The target was a bacterial DUF2185 domain-containing protein.

Target sequence: MIEPWPFLDPRNVAVFTTQSVLENRAPILMVTHDEDDGSWQFLDGTVPKTEDGRIMGLEEIVSKDHSILELADLPEGWMAYRQTPLSPWKRMKHGSSNYEE

Starting nanobody sequence: DVQLVESGGGLVHPGGSLRLSCAASGRIFSRMILGWFRQAPGKDREFVAAISWSRGYTYYADSVQGRFTISRDNDKNSVYLQMNSLKPEDTAVYYCAADEIKNWTSDTDDAAYWGRGTQVTVSS

Predicted starting complex, target first:
């Protein structure tokens, strides 16, 4: 169990990811905190097909990649991107015209 | 408000298939998750499968992974559970449930909206 828990969301809140991330076949390179529904997405930086989308618990995702803890204060309507799992997260407002970051 | 009505339950032999439907009335917002829970006599209600309304993303309990498929039809305001390779252990009342994603937990037993359930019986 991760302590202290830095998210406002409960440890077991549903979050979105992909089959490839869930199966450890792809790293998490993009995180969104959507303003429409308050949901989190954890993606490999590609646009997922609907059939590959998965729901997990938030603590489960954090357990796969502890760097996610630093994004606990990422505001709704924002996203974070990195080029590799060793790169620092870069934060930007969602839909801010950064077309290929 | 959302109201949920399940259908498609029945009696089936082991190895058989059933398709459950959950018809929703009222407005389903893009921020909703819908799912299925089941309760066998004398047991706690357990999670079966869930799907996000807008995104179509899915999650399954380990006991049903590979045998059950959840889907939705946005035009018909409906969610479906295709149950294949049914076992006597799958005998239960199946409930449709819904909540906003920010309130949905991975083992939710306190969703905002519940159907009345439909009986599935797997028996020789």
């Amino acid at each position: 169990m991760i302590e202290p828990w830095p998210f406002l969301d409960p440890r077991n809140v549903a979050v979105f990811t992909t089959q490839s991330v869930l199966e450890n076949r792809a790293p998490i390179l993009m995180v969104t905190h959507d303003e429409d529904d308050g949901s989190w997405q954890f993606l490999d930086g590609t646009v997922p097909k609907t059939e590959d989308g998965r729901i997990m618990g938030l603590e489960e995702i954090v357990s796969k990649d502890h760097s996610i803890l630093e994004l606990a204060d990422l505001p709704e309507g924002w996203m974070a991107y990195r080029q590799t799992p060793l790169s620092p997260w870069k934060r930007m407002k969602h839909g801010s015209s950064n077309y290929e970051e | 408000d959302v109201q949920l009505v399940e259908s498609g339950g029945g009696l089936v032999h082991p190895g058989g298939s059933l398709r459950l439907s959950c018809a929703a009335s009222g407005r389903i917002f893009s921020r909703m998750i819908l799912g299925w829970f089941r309760q066998a006599p004398g047991k706690d209600r357990e999670f079966v499968a869930a799907i996000s309304w807008s995104r179509g993303y899915t999650y399954y309990a380990d006991s049903v992974q590979g045998r059950f498929t959840i889907s939705r039809d946005n035009d018909k305001n409906s969610v479906y559970l295709q149950m294949n390779s049914l076992k006597p252990e799958d005998t239960a009342v199946y409930y449709c449930a819904a909540d906003e994603i920010k309130n949905w937990t991975s083992d939710t037993d306190d969703a905002a909206y519940w159907g009345r359930g439909t009986q599935v019986t797997v028996s020789s």

Every structure and binding outcome described here was computed, and none was measured.

## Y59->L

The substitution Y59->L, in CDR2 of the binder, greatly improved the modelled interface over that of the starting design. Both tyrosine and leucine packed against target I55, so the partner stayed the same. A smaller, branched aliphatic group probably fitted this isoleucine better than a flat ring. The mutant became the reference, the design on which further substitutions were made and judged.

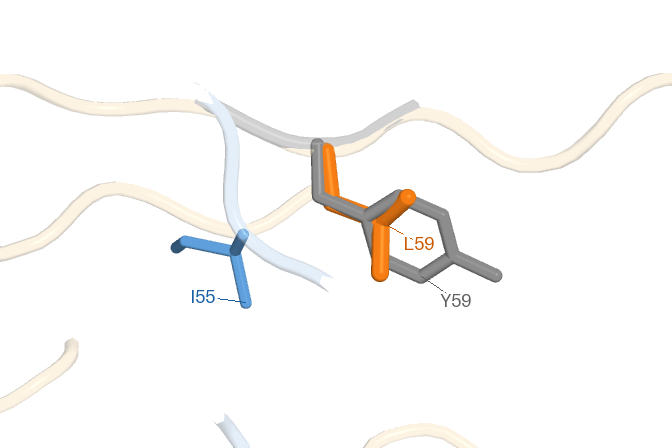
Binder Y59->L beside target I55, with the old side chain in gray, the new one in orange and the target in blue. In every panel, a dashed line is a polar contact in that particular model; the text goes by what most predictions agree on, which may be fewer bonds.

## D107->V

D107->V, in CDR3, gave a much poorer predicted binder and was discarded. The aspartate had rested against target N12 and formed a hydrogen bond with it, whereas valine hardly reached that residue. A valine side chain cannot accept a hydrogen bond from an amide, which plausibly accounted for the loss.

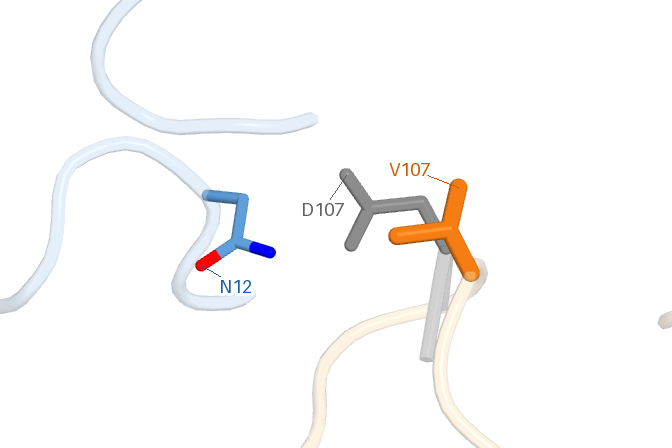
Binder D107->V with target N12.

## R55->I + S106->V + D107->N

With R55->I + S106->V + D107->N, the modelled interface deteriorated, and the reference stood. In CDR2, isoleucine preserved the arginine's packing on target F16 but lost its salt bridges to target D34 and D37. In CDR3, N107 no longer held target N12, although V106 gained a backbone hydrogen bond to it and packed against target A14, M56 and G57. The lost polar contacts may have outweighed these gains, but the separate effects were unresolved.

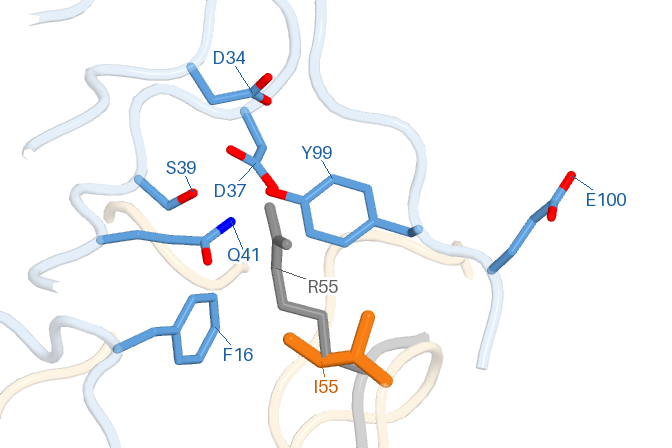
Binder R55->I with target F16, D34, D37, S39 and Q41.

## I101->V

Shortening a CDR3 side chain by I101->V produced a better predicted binder, which became the reference. Isoleucine had contacted target F16, D37 and S39, and valine kept F16 and S39. Trimming the side chain may have eased crowding near the charged D37 while preserving hydrophobic contact with the ring.

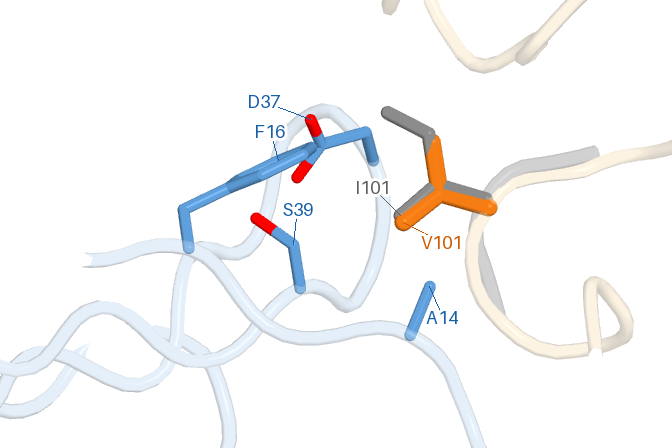
Binder I101->V among target A14, F16, D37 and S39.

## W104->F

The modelled interface deteriorated sharply after W104->F, so tryptophan stayed. Either CDR3 residue packed on target A14 and shared a backbone hydrogen bond with it, leaving the loss unexplained locally. Elsewhere, binder I33 lost contact with target I55, a hint that the larger ring helped to position the neighbouring surface.

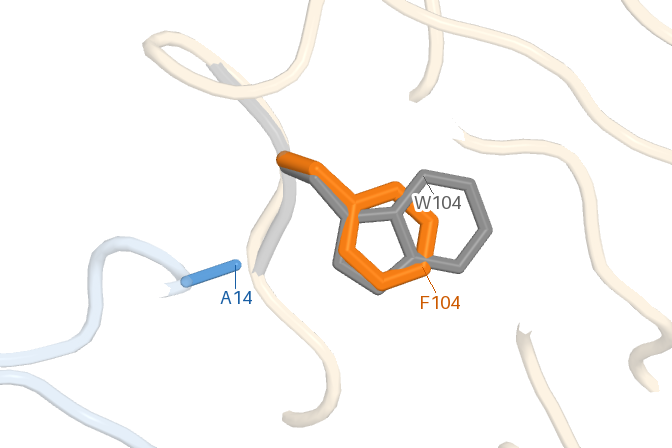
Binder W104->F next to target A14.

## L59->W

The L59->W mutant was a far poorer predicted binder and was not kept. Leucine had packed on target I55, while tryptophan spread across target A14, I55, M56 and G57. Binder R55 also gained a hydrogen bond to target Q41. Broader contact thus brought no net benefit, and the indole, like the original tyrosine ring, may have been the wrong shape for this site.

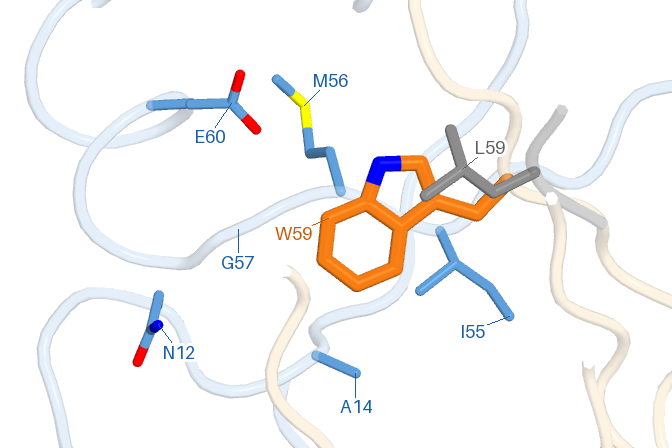
Binder L59->W with target N12, A14, I55, M56, G57 and E60.

## Y57->W + T58->L + D107->E

Combining Y57->W + T58->L + D107->E made a much poorer predicted binder, which was set aside. In the reference, binder Y57 lay against target F16, G53 and R54, binder T58 paired with the backbone of target G53 and I55, and binder D107 bonded to target N12. The mutant could not be placed reliably on the target. All three side chains had grown, so crowding was possible, but none could be singled out.

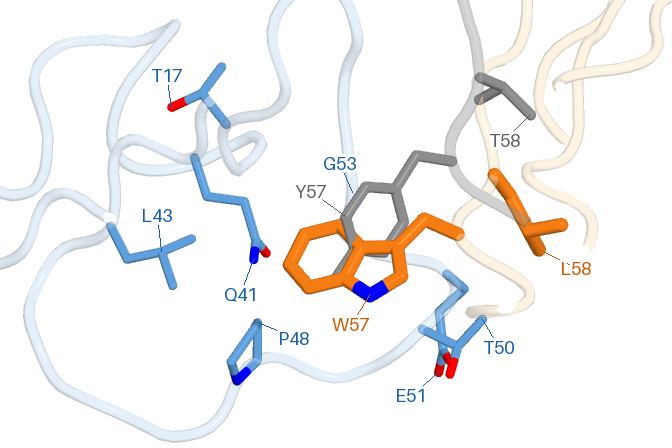
Binder Y57->W + T58->L with target T17, Q41, L43, P48, T50, E51 and G53.

## Y57->F + L59->K + W104->F

Y57->F + L59->K + W104->F left predicted binding essentially unchanged, and the reference was retained. Binder F57 kept the tyrosine's partners and added target P48, while binder K59 still packed on target I55 and binder F104 still engaged target A14. Since W104->F alone had been very costly, the CDR2 pair appeared to compensate for it.

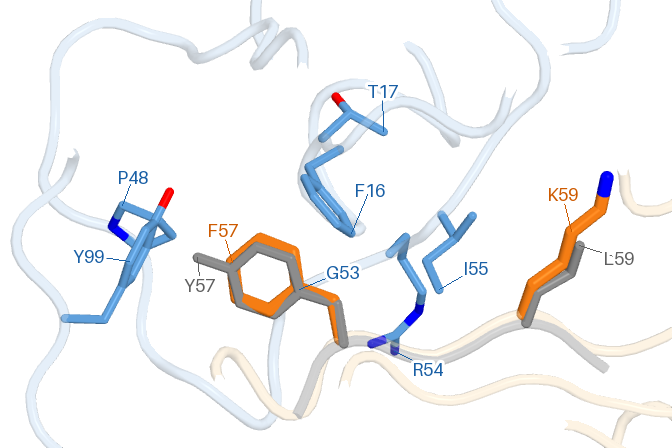
Binder Y57->F + L59->K with target F16, T17, P48, G53, R54, I55 and Y99.

## Y57->N

Y57->N caused a large deterioration of the modelled interface and was rejected. Asparagine retained contact with target F16, G53 and R54, reached target I55, and formed hydrogen bonds to the target backbone at T17 and R54. A small amide probably could not replace an aromatic surface beside F16. Its new hydrogen bonds may only have repaid the cost of removing it from water.

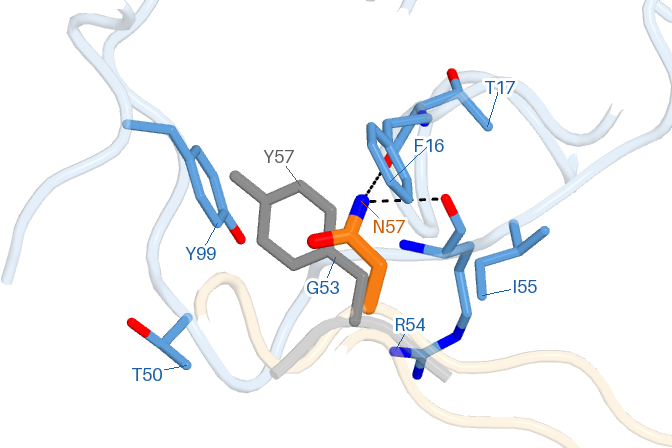
Binder Y57->N with target F16, T17, T50, G53, R54, I55 and Y99.

## L59->F

A much poorer predicted binder resulted from L59->F, and leucine remained. Phenylalanine packed on target I55 as leucine had, and binder R55 gained a hydrogen bond to target Q41, so the contacts showed no obvious defect. However, tyrosine, tryptophan and phenylalanine had now all fared far worse than leucine, suggesting that this position disfavoured aromatic rings.

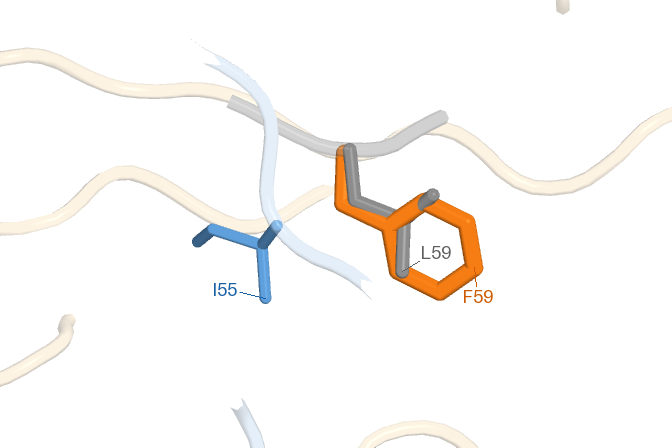
Binder L59->F beside target I55.

## T58->S

On making T58->S in CDR2, the modelled interface deteriorated markedly, so threonine was kept. Its backbone had formed hydrogen bonds with target G53 and I55, whereas serine retained only the link to I55. Threonine's branched side chain favours an extended backbone and may have held this segment in register with the target strand.

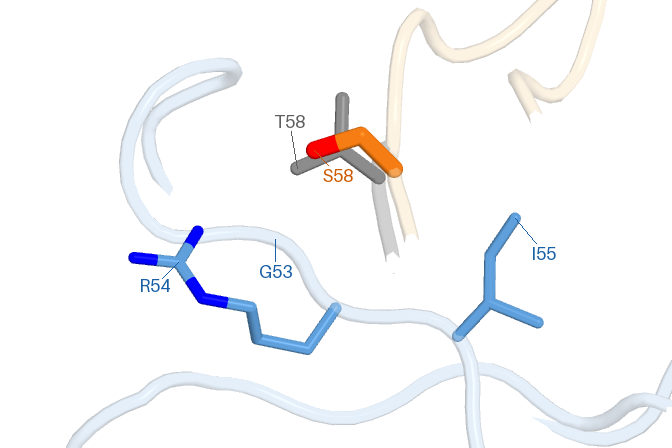
Binder T58->S alongside target G53, R54 and I55.

## T108->L

T108->L, in CDR3, yielded a far poorer predicted binder and was dropped. Threonine had only grazed target N12, and leucine found no consistent partner. Binder I33 also lost its packing on target I55. So large an effect at a marginal contact was probably indirect, perhaps acting through the shape of the loop.

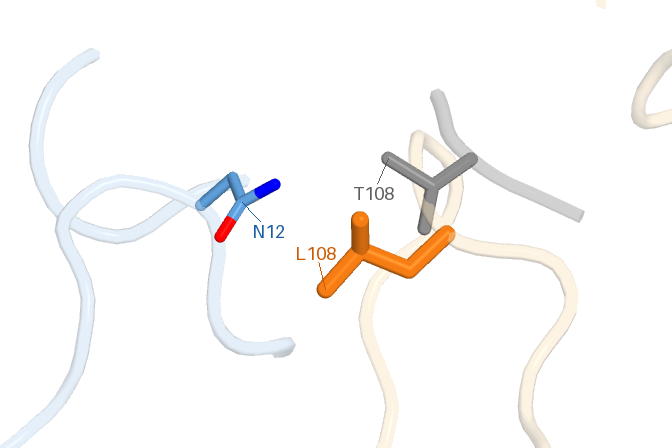
Binder T108->L with target N12.

## Y57->F + L59->K + T108->S

With Y57->F + L59->K + T108->S, the modelled interface improved, and all three substitutions entered the reference. Binder F57 added target P48 to its contacts with F16, G53 and R54. Binder K59 packed on target I55, presumably through the aliphatic part of its side chain. Binder S108 remained at the fringe of target N12, while nearby S106 gained a backbone hydrogen bond to that asparagine. The same CDR2 pair had broken even alongside W104->F, so the difference could have come from retaining W104, introducing S108, or both.

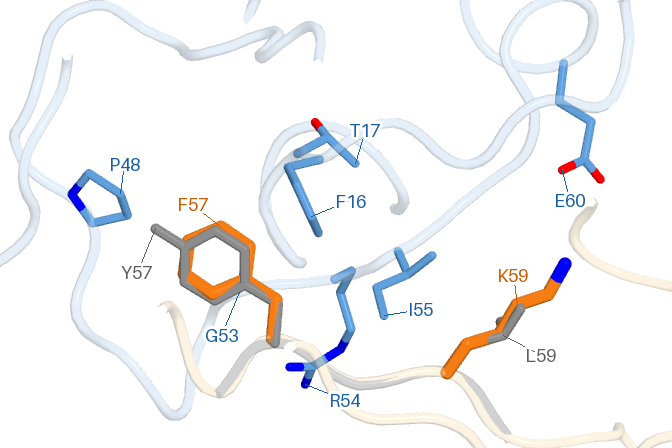
Binder Y57->F + L59->K with target F16, T17, P48, G53, R54, I55 and E60.

## I51->L + K59->R + K102->L

The mutant I51->L + K59->R + K102->L was a much poorer predicted binder and was not adopted. Binder position 51 stayed peripheral to target I55. Binder R59 added packing on target L22, a salt bridge to target E60 and a hydrogen bond to the I55 backbone. Binder L102 engaged target N12 and I55, where lysine had merely brushed V13 and D37. However, the binder shifted on the target, breaking the backbone bond from W104 to target A14 and parting V101 from target F16 and F57 from target P48. The new contacts apparently failed to make up for those displaced, with no single substitution identifiable as the cause.

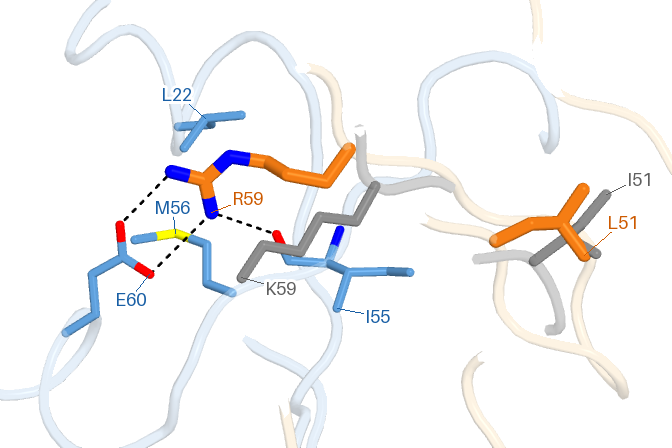
Binder I51->L + K59->R with target L22, I55, M56 and E60.

## G56->K

After G56->K in CDR2, the modelled interface deteriorated greatly, and glycine was retained. Lysine packed against target T50, which glycine had scarcely contacted. Its binder neighbours lost ground: R55 gave up target F16 and the salt bridge to target D37, and F57 gave up target P48. Glycine may have permitted a loop shape that positioned both side chains.

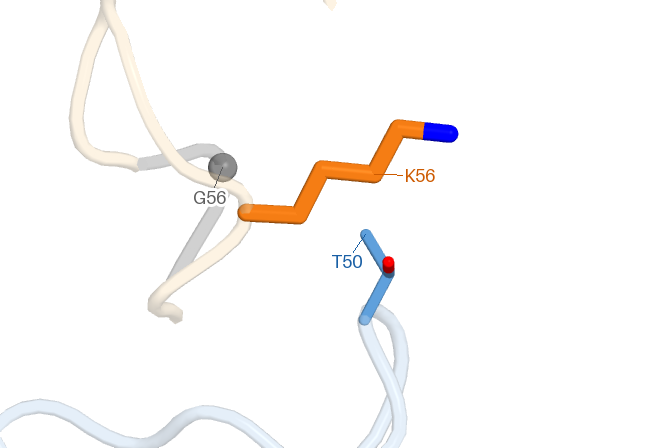
Binder G56->K next to target T50.

## S52->K

S52->K made a far poorer predicted binder, leaving the reference as it was. Lysine kept this CDR2 position in contact with target F16 and formed a salt bridge to target D37. Meanwhile binder R55 lost those same interactions, and binder F57 lost target P48. The long cation seemed to compete with the arginine for a site already occupied.

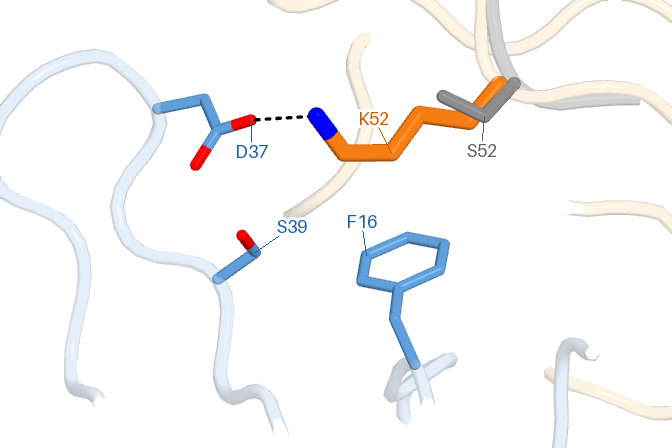
Binder S52->K with target F16, D37 and S39.

## S52->P + F57->M + W104->Y

The modelled interface deteriorated severely with S52->P + F57->M + W104->Y, and none of the substitutions was kept. Binder S52 and F57 had both lain against target F16, and binder W104 against target A14. No dependable arrangement emerged for the mutant, so its contacts could not explain the result. Proline's constrained backbone and the changes in aromatic surface were all possible contributors.

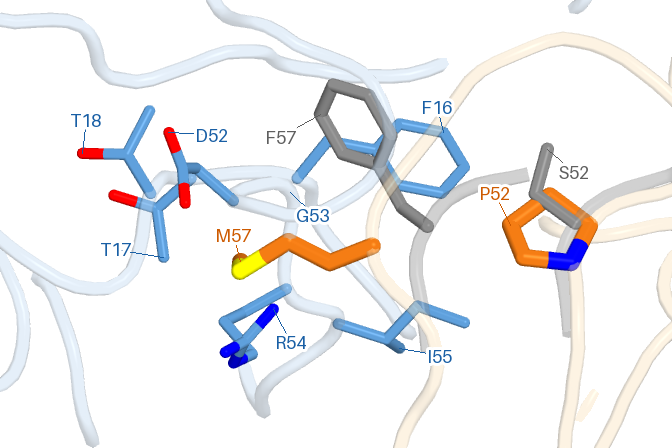
Binder S52->P + F57->M, laid onto the reference pose, with target F16, T17, T18, D52, G53, R54 and I55.

## R31->H

R31->H, in CDR1, gave neither a better nor a poorer predicted binder, and arginine stayed. Arginine had packed on target D36 and D37 and formed a hydrogen bond to the D36 backbone, whereas histidine kept only the D37 contact. The interaction with D36 therefore appeared dispensable.

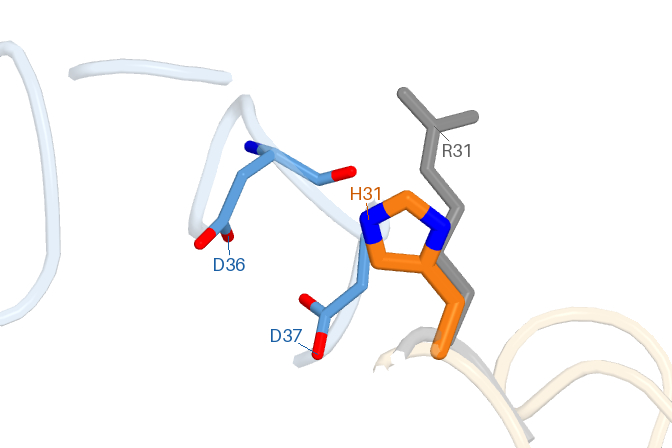
Binder R31->H beside target D36 and D37.

## What the predictions favoured

The best design overall carried Y57->F + Y59->K + I101->V + T108->S. It was a far better predicted binder than the starting nanobody, and its interface was modelled with confidence.

Final sequence: DVQLVESGGGLVHPGGSLRLSCAASGRIFSRMILGWFRQAPGKDREFVAAISWSRGFTKYADSVQGRFTISRDNDKNSVYLQMNSLKPEDTAVYYCAADEVKNWTSDSDDAAYWGRGTQVTVSS

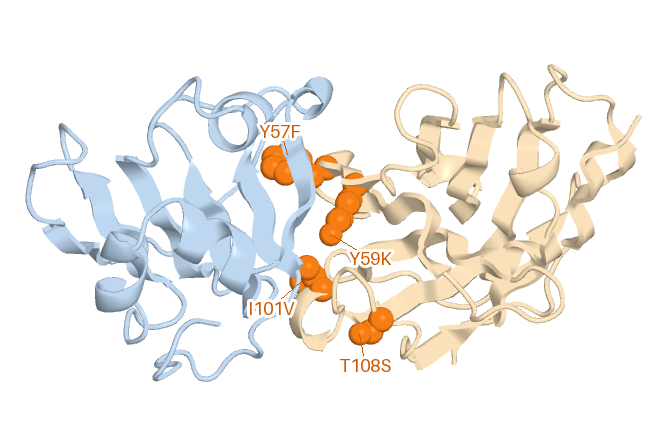
The final complex, with the target in pale blue, the binder in pale orange and the side chains that differ from the start as orange spheres.

The predictions favoured a binder that surrounded target F16 with I33, S52, R55, F57 and V101. Position 57 did best with phenylalanine or tyrosine, and position 101 did better with valine than isoleucine. Binder R55 supplied a positive charge for target D34 and D37, apparently helped by the small residues S52 and G56. Against target I55, binder position 59 suited a non-aromatic chain, either leucine or, in combination with other substitutions, lysine.

Backbone pairing carried much of the remaining interface, joining binder T58 to target G53 and I55, binder W104 to target A14, and binder S106 to target N12. Side chains still mattered there, with threonine preferred at 58 and tryptophan at 104. Near target N12, the models favoured aspartate at binder position 107 and a small hydroxyl-bearing residue at 108, while binder position 31 accepted arginine or histidine against target D37.

The predictions argued against aromatic rings at binder position 59, asparagine at 57, lysine at 52 or 56, and the hydrophobic replacements tried at 107 and 108. New salt bridges and hydrogen bonds brought no predicted advantage in mutants that disturbed the packing around target F16.